The target is a bacterial holo-[acyl-carrier-protein] synthase: MPARHNLTNMKPPAAAVRMGTDLARVQVVEDALRHFGMRYLQRIYTEREIAYCGSSPAEMPRRLAARFAAKEACIKVLRPAQRWLDWRSIEVVRQPAGWVGLALHGPARALARRERIAQLSLSLSHEDDYAIAVVAAMVEAGHPSHRPPRKLH

The starting binder is a helical minibinder of 89 residues: MSEDREKFKEAIEEVKQYYVKVRRRDPSSAISSFLIAFLIALELFDPEKDSVEELLRRLFELAESLGLSPSELREVFKVMYRAIKKVLR

The two are predicted to dock like this:
């Protein structure tokens, strides 16, 4: 079927999914903390994140690495192009049932709104010296083609 | 005073721009962690209390402990040189 739809996207776009992943080494977090102390953590993590991760000293490095991976994975979903996004604007939050999710603040929240991200899901895992985060996002169906399809120069 | 602050702002922006570029390339966590630590060290640097020599010493120690490959070491040292050069001028 040609082409007029492809040129202008005459039909409203369906909701889309974005994915981002990141892998972080636990030892890297440990080494950075040893060299730069608590101020390193405070630069990257919110007070809530530090409190949770530190509630189990044995798990703290793994928990921190997982949350760093989550922030980086989320940035890949947000696609800030050349703009700096501060890590503390992307917060890993725990739900009452023990699940984890993402809360966006400030510039990250504003960017998510501009990108029409309706929902974010987060999954974390770690084993040995590695932590992984996967972020999935539902991108809201928008008005027909007020936005060009996609063009990156 | 204000000149020193401006030089540090330029160095901080250099490191931020490089980190954004490296992130787009999908870098190893070791390079990313080094760049984050370097950025934080520059942001927290107090010219009245800290020295550039001590900053460099700590960064070299971190680079060694992170186990960067030779090519990764060359990459981070180039970024360090360009950023520190701005601070020293």
């Amino acid at each position: 079927m040609p082409a007029r739809h492809n040129l202008t996207n005459m039909k409203p776009p369906a909701a889309a999914v974005r994915m981002g992943t990141d892998l972080a080494r636990v030892q890297v977090v440990e080494d950075a903390l040893r060299h730069f102390g608590m101020r390193y953590l405070q630069r990257i993590y919110t007070e809530r994140e530090i409190a949770y991760c530190g509630s189990s000293p044995a798990e703290m490095p793994r928990r921190l690495a997982a949350r760093f991976a989550a922030k980086e994975a989320c940035i890949k979903v947000l696609r800030p192009a050349q703009r700096w996004l501060d890590w503390r604007s992307i917060e890993v939050v725990r739900q009452p049932a023990g699940w984890v999710g993402l809360a966006l603040h400030g510039p990250a929240r504003a960017l998510a709104r501009r990108e029409r991200i309706a929902q974010l899901s987060l999954s974390l895992s770690h084993e040995d010296d590695y932590a992984i985060a996967v972020v999935a996002a539902m991108v809201e169906a928008g008005h027909p083609s007020h936005r060009p399809p996609r063009k990156l120069h | 005073m204000s000149e020193d602050r401006e030089k540090f702002k330029e160095a901080i922006e250099e490191v931020k721009q490089y980190y954004v570029k490296v992130r787009r390339r999908d870098p190893s966590s070791a390079i990313s962690s080094f760049l984050i630590a370097f950025l934080i060290a520059l942001e927290l640097f107090d010219p009245e209390k800290d020295s550039v020599e001590e900053l460099l010493r700590r960064l070299f120690e971190l680079a060694e402990s992170l186990g960067l490959s030779p090519s990764e070491l060359r990459e981070v040292f180039k970024v360090m040189y360009r950023a520190i050069k701005k601070v020293l001028r």

The site includes the target's helical residues Phe36, Arg39, Tyr40, Arg43, Ile44, Phe68 and Trp87, and a loop from Pro80 to Trp84. Every structure and binding effect here is computed rather than measured. Each mutant is compared with the parent, the best binder so far, and residues belong to the binder unless marked as the target's.

Does binding rise after K16H and L62Q?

Prediction: No, it falls. His16 packs on target Trp84 as lysine did, while Gln62, in helix 3, trades packing on target Asp31 for a hydrogen bond. The pose shifts, and Tyr19 and Val20 lose contacts with the target loop, which may explain the drop.

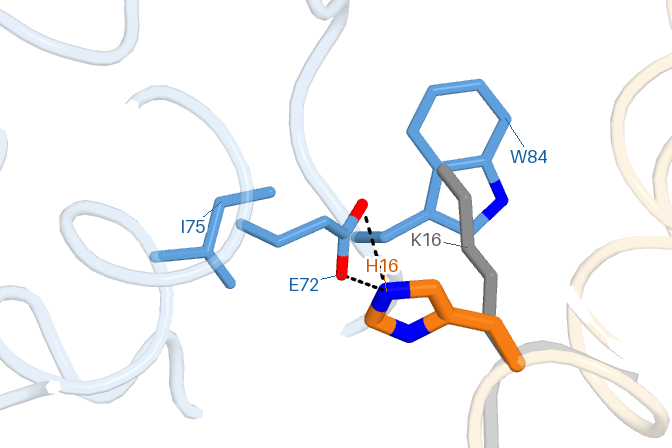
K16H near target Glu72, Ile75 and Trp84, with the old binder overlaid on the new pose (old side chain gray, new orange, target blue). In every panel, a dashed line is a polar contact in that particular model; a bond that most other predictions lack is treated as absent in the text.

What does A37L do to affinity?

Prediction: It raises it. In helix 2, alanine only grazes target Phe36 and Tyr40. Leucine reaches target Ala32, and Ile40 and Leu44 gain packing on target Phe36, so the larger side chain probably fills out a hydrophobic patch. This mutant becomes the parent.

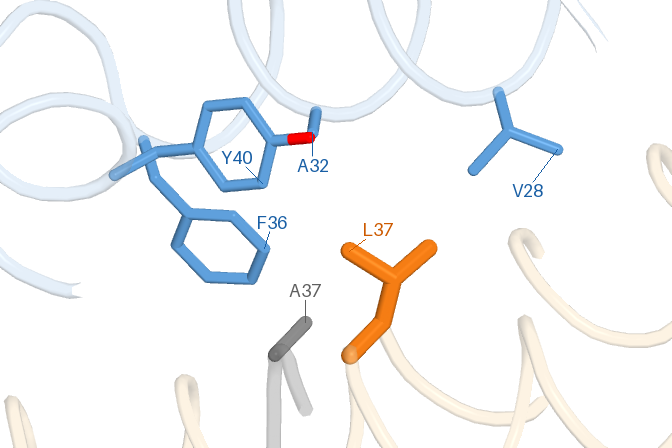
A37L with target Val28, Ala32, Phe36 and Tyr40.

Imagine the parent with R23V and S65P. How would its affinity compare?

Prediction: Much lower. Val23, in helix 1, still packs on target Ile75 but loses arginine's salt bridge to target Glu72. Pro65 gains contacts with target Arg25 and Val28, yet proline may strain helix 3. Either substitution could be responsible.

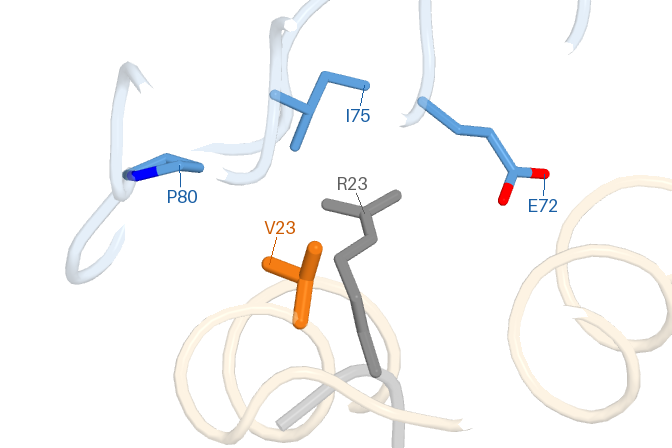
R23V with target Glu72, Ile75 and Pro80.

Do V20P and L37Q cost any binding?

Prediction: No, binding holds. Pro20 keeps target Gln82 but loses target Trp84, and Gln37 moves from target Ala32 to Val28. In the shifted pose, Arg23 hydrogen-bonds to the target loop's backbone, perhaps compensating. The parent stays.

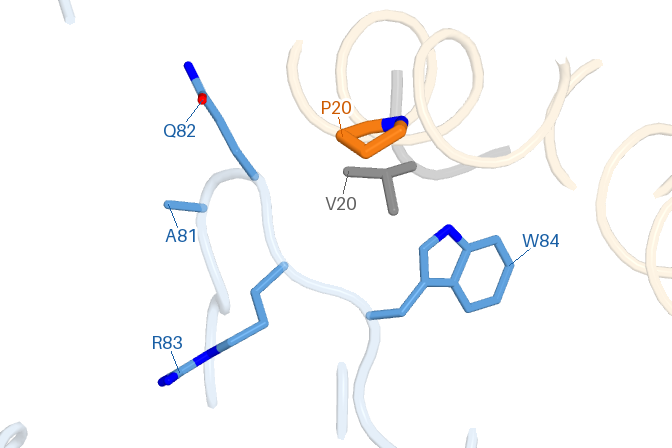
V20P with target Ala81, Gln82, Arg83 and Trp84.

Does binding rise after R23L and S71E?

Prediction: No, it falls. Leu23 packs on target Ile75 and Pro80, but the pose shifts and both Arg23's salt bridge and Tyr19's hydrogen bond to target Glu72 disappear. Position 71, in helix 4, has no steady contact before or after.

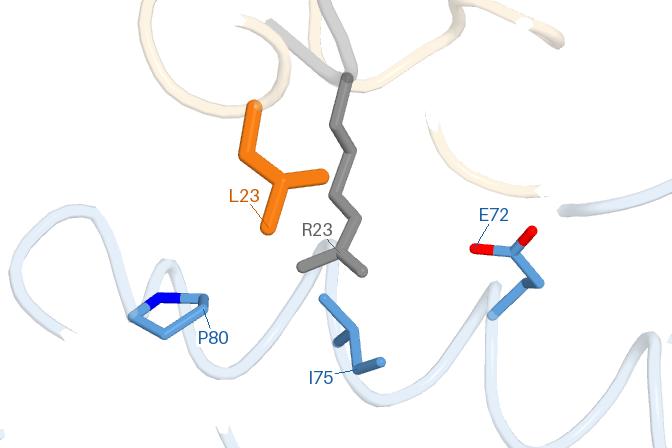
R23L with target Glu72, Ile75 and Pro80.

What do R23L and L44D do to affinity?

Prediction: Nothing meaningful. The salt bridge to target Glu72 goes again, but Asp44, in helix 2, replaces leucine's packing on target Phe36 and Arg39 with a salt bridge to that arginine. Tyr19 also gains target Trp87. Gains and losses may cancel, and the parent stays.

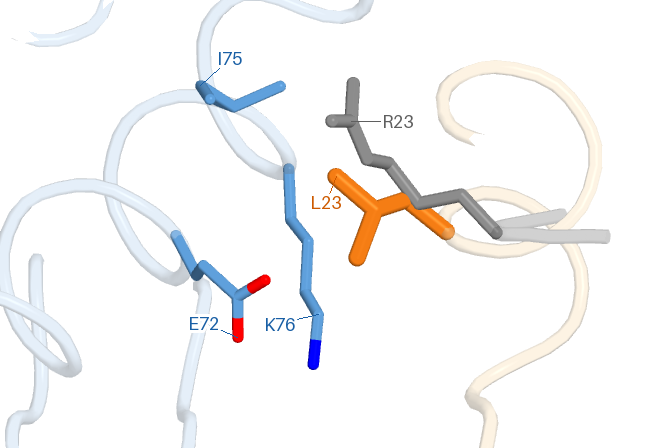
R23L with target Glu72, Ile75 and Lys76.

Imagine the parent with E43D and L44V. How would its affinity compare?

Prediction: Much lower. Asp43 keeps the salt bridge to target Arg43, but Val44 and Ile40 both lose target Phe36 as the pose shifts. Both new side chains are shorter and less suited to a helix, which may unsettle helix 2.

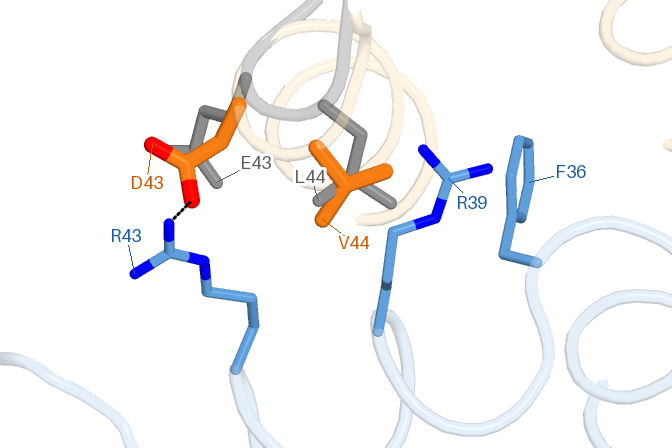
E43D and L44V with target Phe36, Arg39 and Arg43.

Do V20A and D26E cost any binding?

Prediction: No, binding holds, and the parent stays. Ala20 keeps target Gln82 and loses target Trp84, suggesting that valine's contact with that ring adds little. Loop residue Asp26 only brushes target Lys76, and glutamate finds no steady partner.

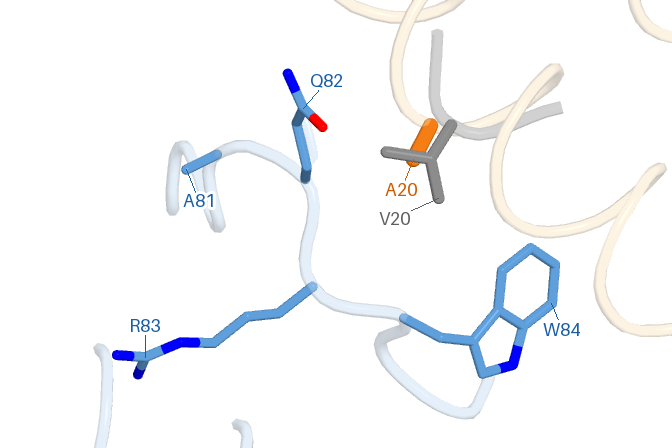
V20A with target Ala81, Gln82, Arg83 and Trp84.

Does binding rise after K16R and E43Q?

Prediction: No, it falls sharply, and no reliable pose emerges. In the parent, Lys16 packs on target Trp84 close to the positive target Arg43, which Glu43 pairs with. Removing that acid while keeping a positive charge at 16 may leave repulsion unbalanced, though there are no new contacts to check this against.

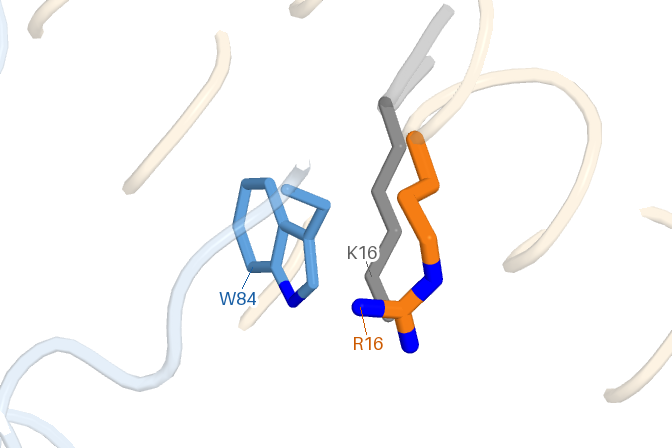
K16R with target Trp84.

What do V20K and L66T do to affinity?

Prediction: They lower it. Lys20 hydrogen-bonds to the backbone of target Gln82 but leaves target Trp84. Thr66 engages target Arg25 and Val28, which leucine only skims. Packing on target Ile75 and Ile40's contact with target Phe36 are lost, perhaps outweighing the new polar bonds.

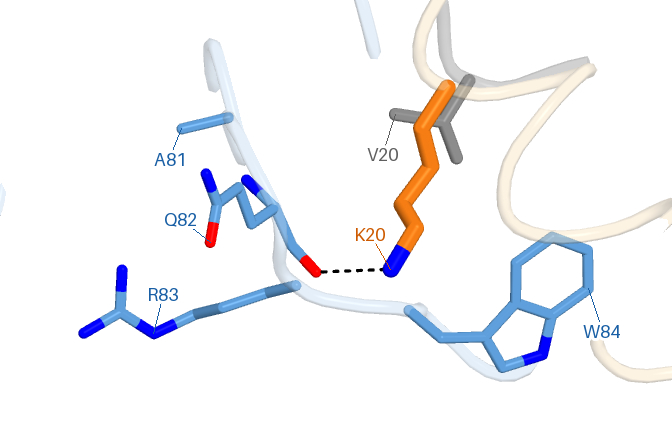
V20K with target Ala81, Gln82, Arg83 and Trp84.

Imagine the parent with S29L and I40D. How would its affinity compare?

Prediction: Much lower. Leu29 adds packing on target Ala24, Val28 and Phe68. Asp40, however, gives up isoleucine's packing on target Phe36, Tyr40, Arg43 and Ile44 for a salt bridge to target Arg39. Placing a charge in this largely hydrophobic patch is the likelier cause.

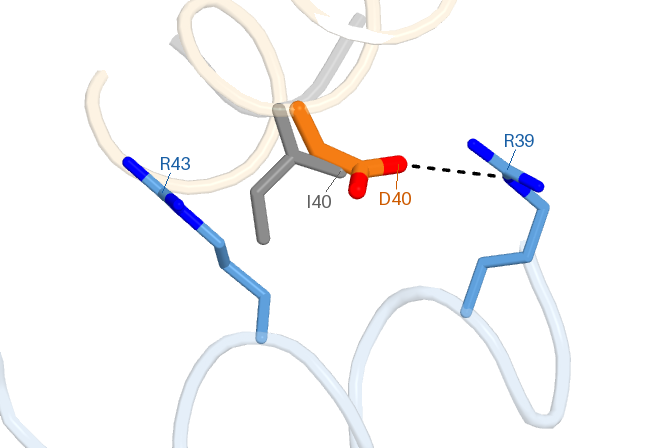
I40D with target Arg39 and Arg43, the old binder overlaid on the new pose.

Do V20F and L66A cost any binding?

Prediction: No, binding improves. Phe20 spreads across target Gln82, Arg83 and Trp84, adding Arg83 to valine's partners, while position 66 remains marginal. The pose shifts, and Arg23 bonds to the backbone of target Ala81. The broad ring plausibly suits this loop, though its effect is not isolated. This mutant becomes the parent.

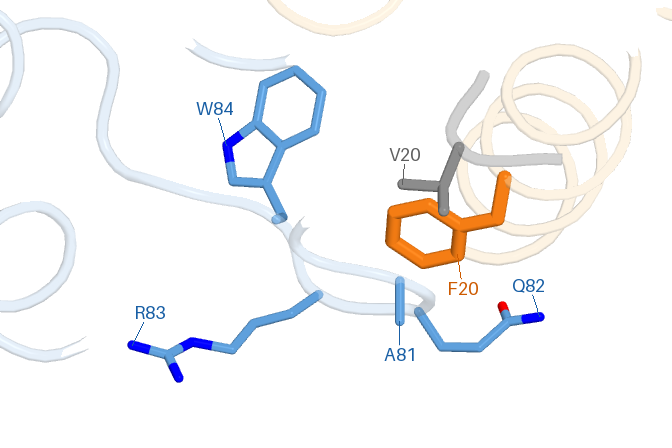
V20F with target Ala81, Gln82, Arg83 and Trp84.

Does binding rise after L44Q?

Prediction: No, it falls. Glutamine hydrogen-bonds to the backbone of target Arg39 but loses leucine's packing on target Tyr40, and Ile36 loses target Glu72 and Trp84. A neutral polar side chain seems a poor exchange for leucine here.

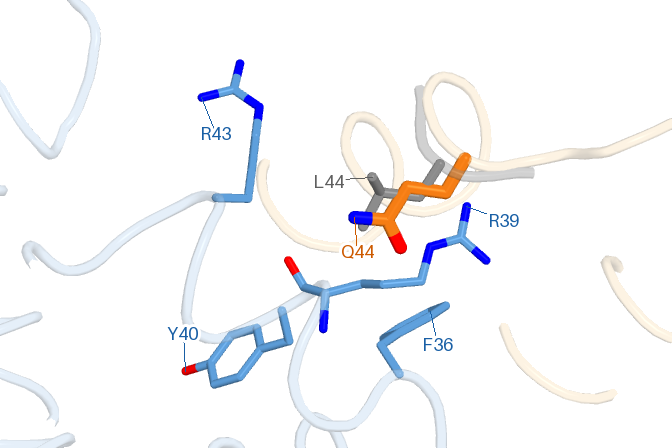
L44Q with target Phe36, Arg39, Tyr40 and Arg43.

What do R23L and L44D do to this parent's affinity?

Prediction: They lower it. Asp44 again pairs with target Arg39, but Arg23 now has hydrogen bonds to the backbone of target Ala81 and Arg83, which leucine cannot replace. That may be why a pair tolerated earlier is costly in this pose.

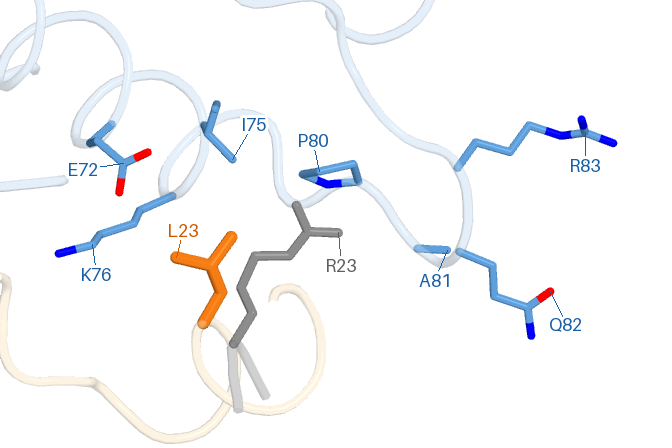
R23L with target Glu72, Ile75, Lys76 and Pro80 to Arg83.

Imagine the parent with L37I and L55M. How would its affinity compare?

Prediction: About the same. Ile37 keeps target Ala32 and Tyr40 and swaps target Phe68 for Phe36, while Met55, in helix 3, loses leucine's contact with target Phe36. Similar hydrophobic coverage probably explains the tie, and the parent stays.

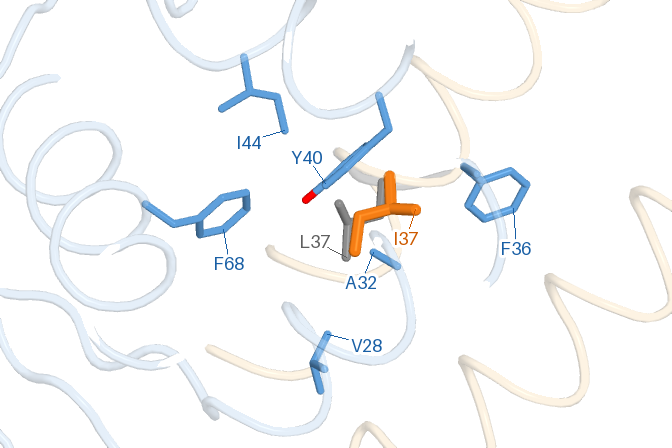
L37I with target Val28, Ala32, Phe36, Tyr40, Ile44 and Phe68.

Do I36Y and A66E cost any binding?

Prediction: Yes, a great deal. Tyr36 keeps target Phe68 and Trp87 but trades target Glu72 and Trp84 for Val28 and Tyr40. Glu66 brings a negative charge close to target Asp31. Both a poorly fitting ring and repulsion are plausible causes.

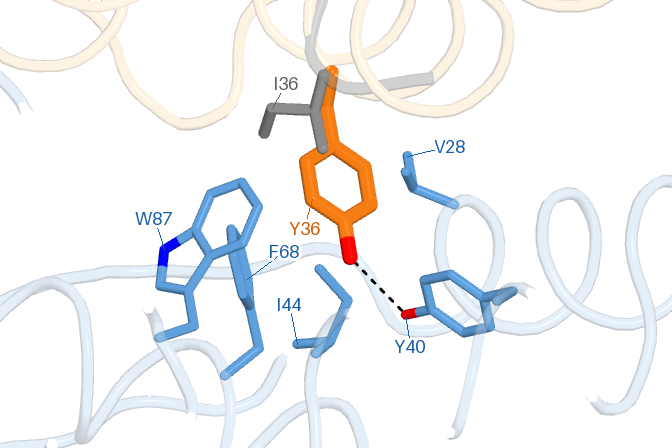
I36Y with target Val28, Tyr40, Ile44, Phe68 and Trp87, the old binder overlaid on the new pose.

Does binding rise after R24H and A66Y?

Prediction: No, it falls. Position 24 only skims the target loop either way. Tyr66 packs on target Val28 and hydrogen-bonds to target Asp31, but helix 2 loses contacts with target Tyr40, Phe68 and Trp84. Bulk at the edge may disturb the center.

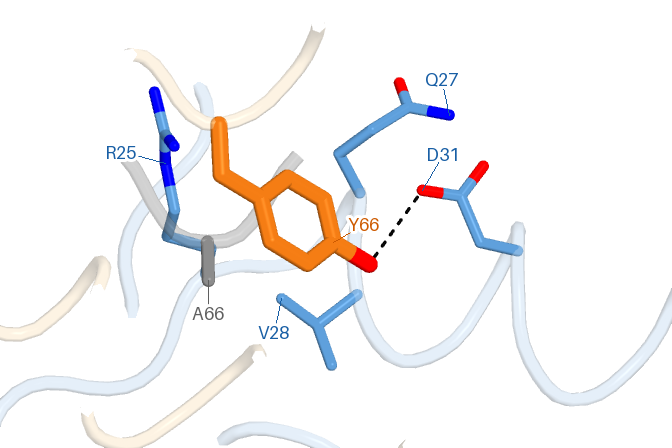
A66Y with target Arg25, Gln27, Val28 and Asp31.

What do S33A and L39I do to affinity?

Prediction: They raise it. Ala33 only grazes target Phe68, where serine packed, and Ile39 packs on target Trp84 as leucine did. Asp26 gains a salt bridge to target Lys76 but also nears target Asp22. The contacts do not clearly explain the gain. This mutant becomes the parent.

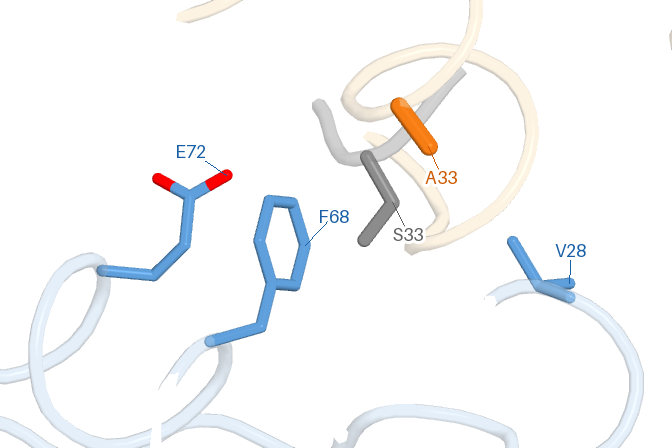
S33A with target Val28, Phe68 and Glu72.

That mutant is the best overall, carrying V20F, S33A, A37L, L39I and L66A. It is predicted to bind far better than the start, with a confidently modelled interface: MSEDREKFKEAIEEVKQYYFKVRRRDPSSAISAFLILFIIALELFDPEKDSVEELLRRLFELAESAGLSPSELREVFKVMYRAIKKVLR

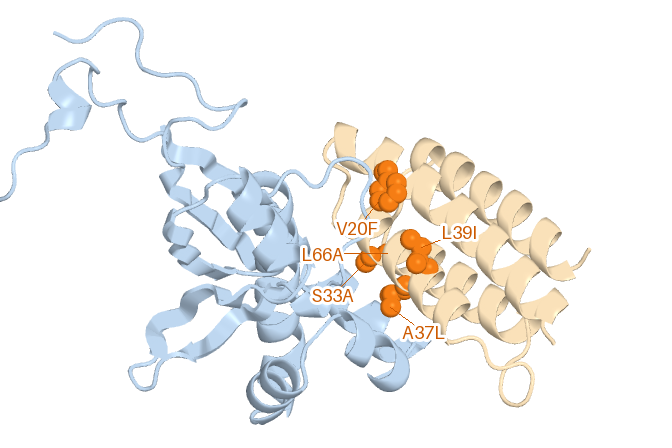
The final complex, with the target pale blue, the binder pale orange and side chains that differ from the start as orange spheres.

The predictions favor a hydrophobic face on helix 2. Ile36 sits against target Phe68, Trp84 and Trp87, Ile40 against target Tyr40, Arg43 and Ile44, and Leu44 against target Arg39 and Tyr40. Leucine at 37 beats alanine, the only gain traced to a single substitution, though isoleucine and glutamine there hold level in paired changes.

Around that face, they favor phenylalanine at 20 on the target loop, arginine at 23 to reach the loop's backbone, and glutamate at 43 opposite target Arg43. Alanine at 33 and 66 and isoleucine at 39 complete the preferred set, each adopted alongside another substitution.

The predictions argue against glutamine at 44 and, less certainly because they come in pairs, against aspartate at 40, tyrosine at 36, proline at 65, and glutamate or tyrosine at 66. On this target, a new hydrogen bond or salt bridge seldom appears to repay lost hydrophobic packing.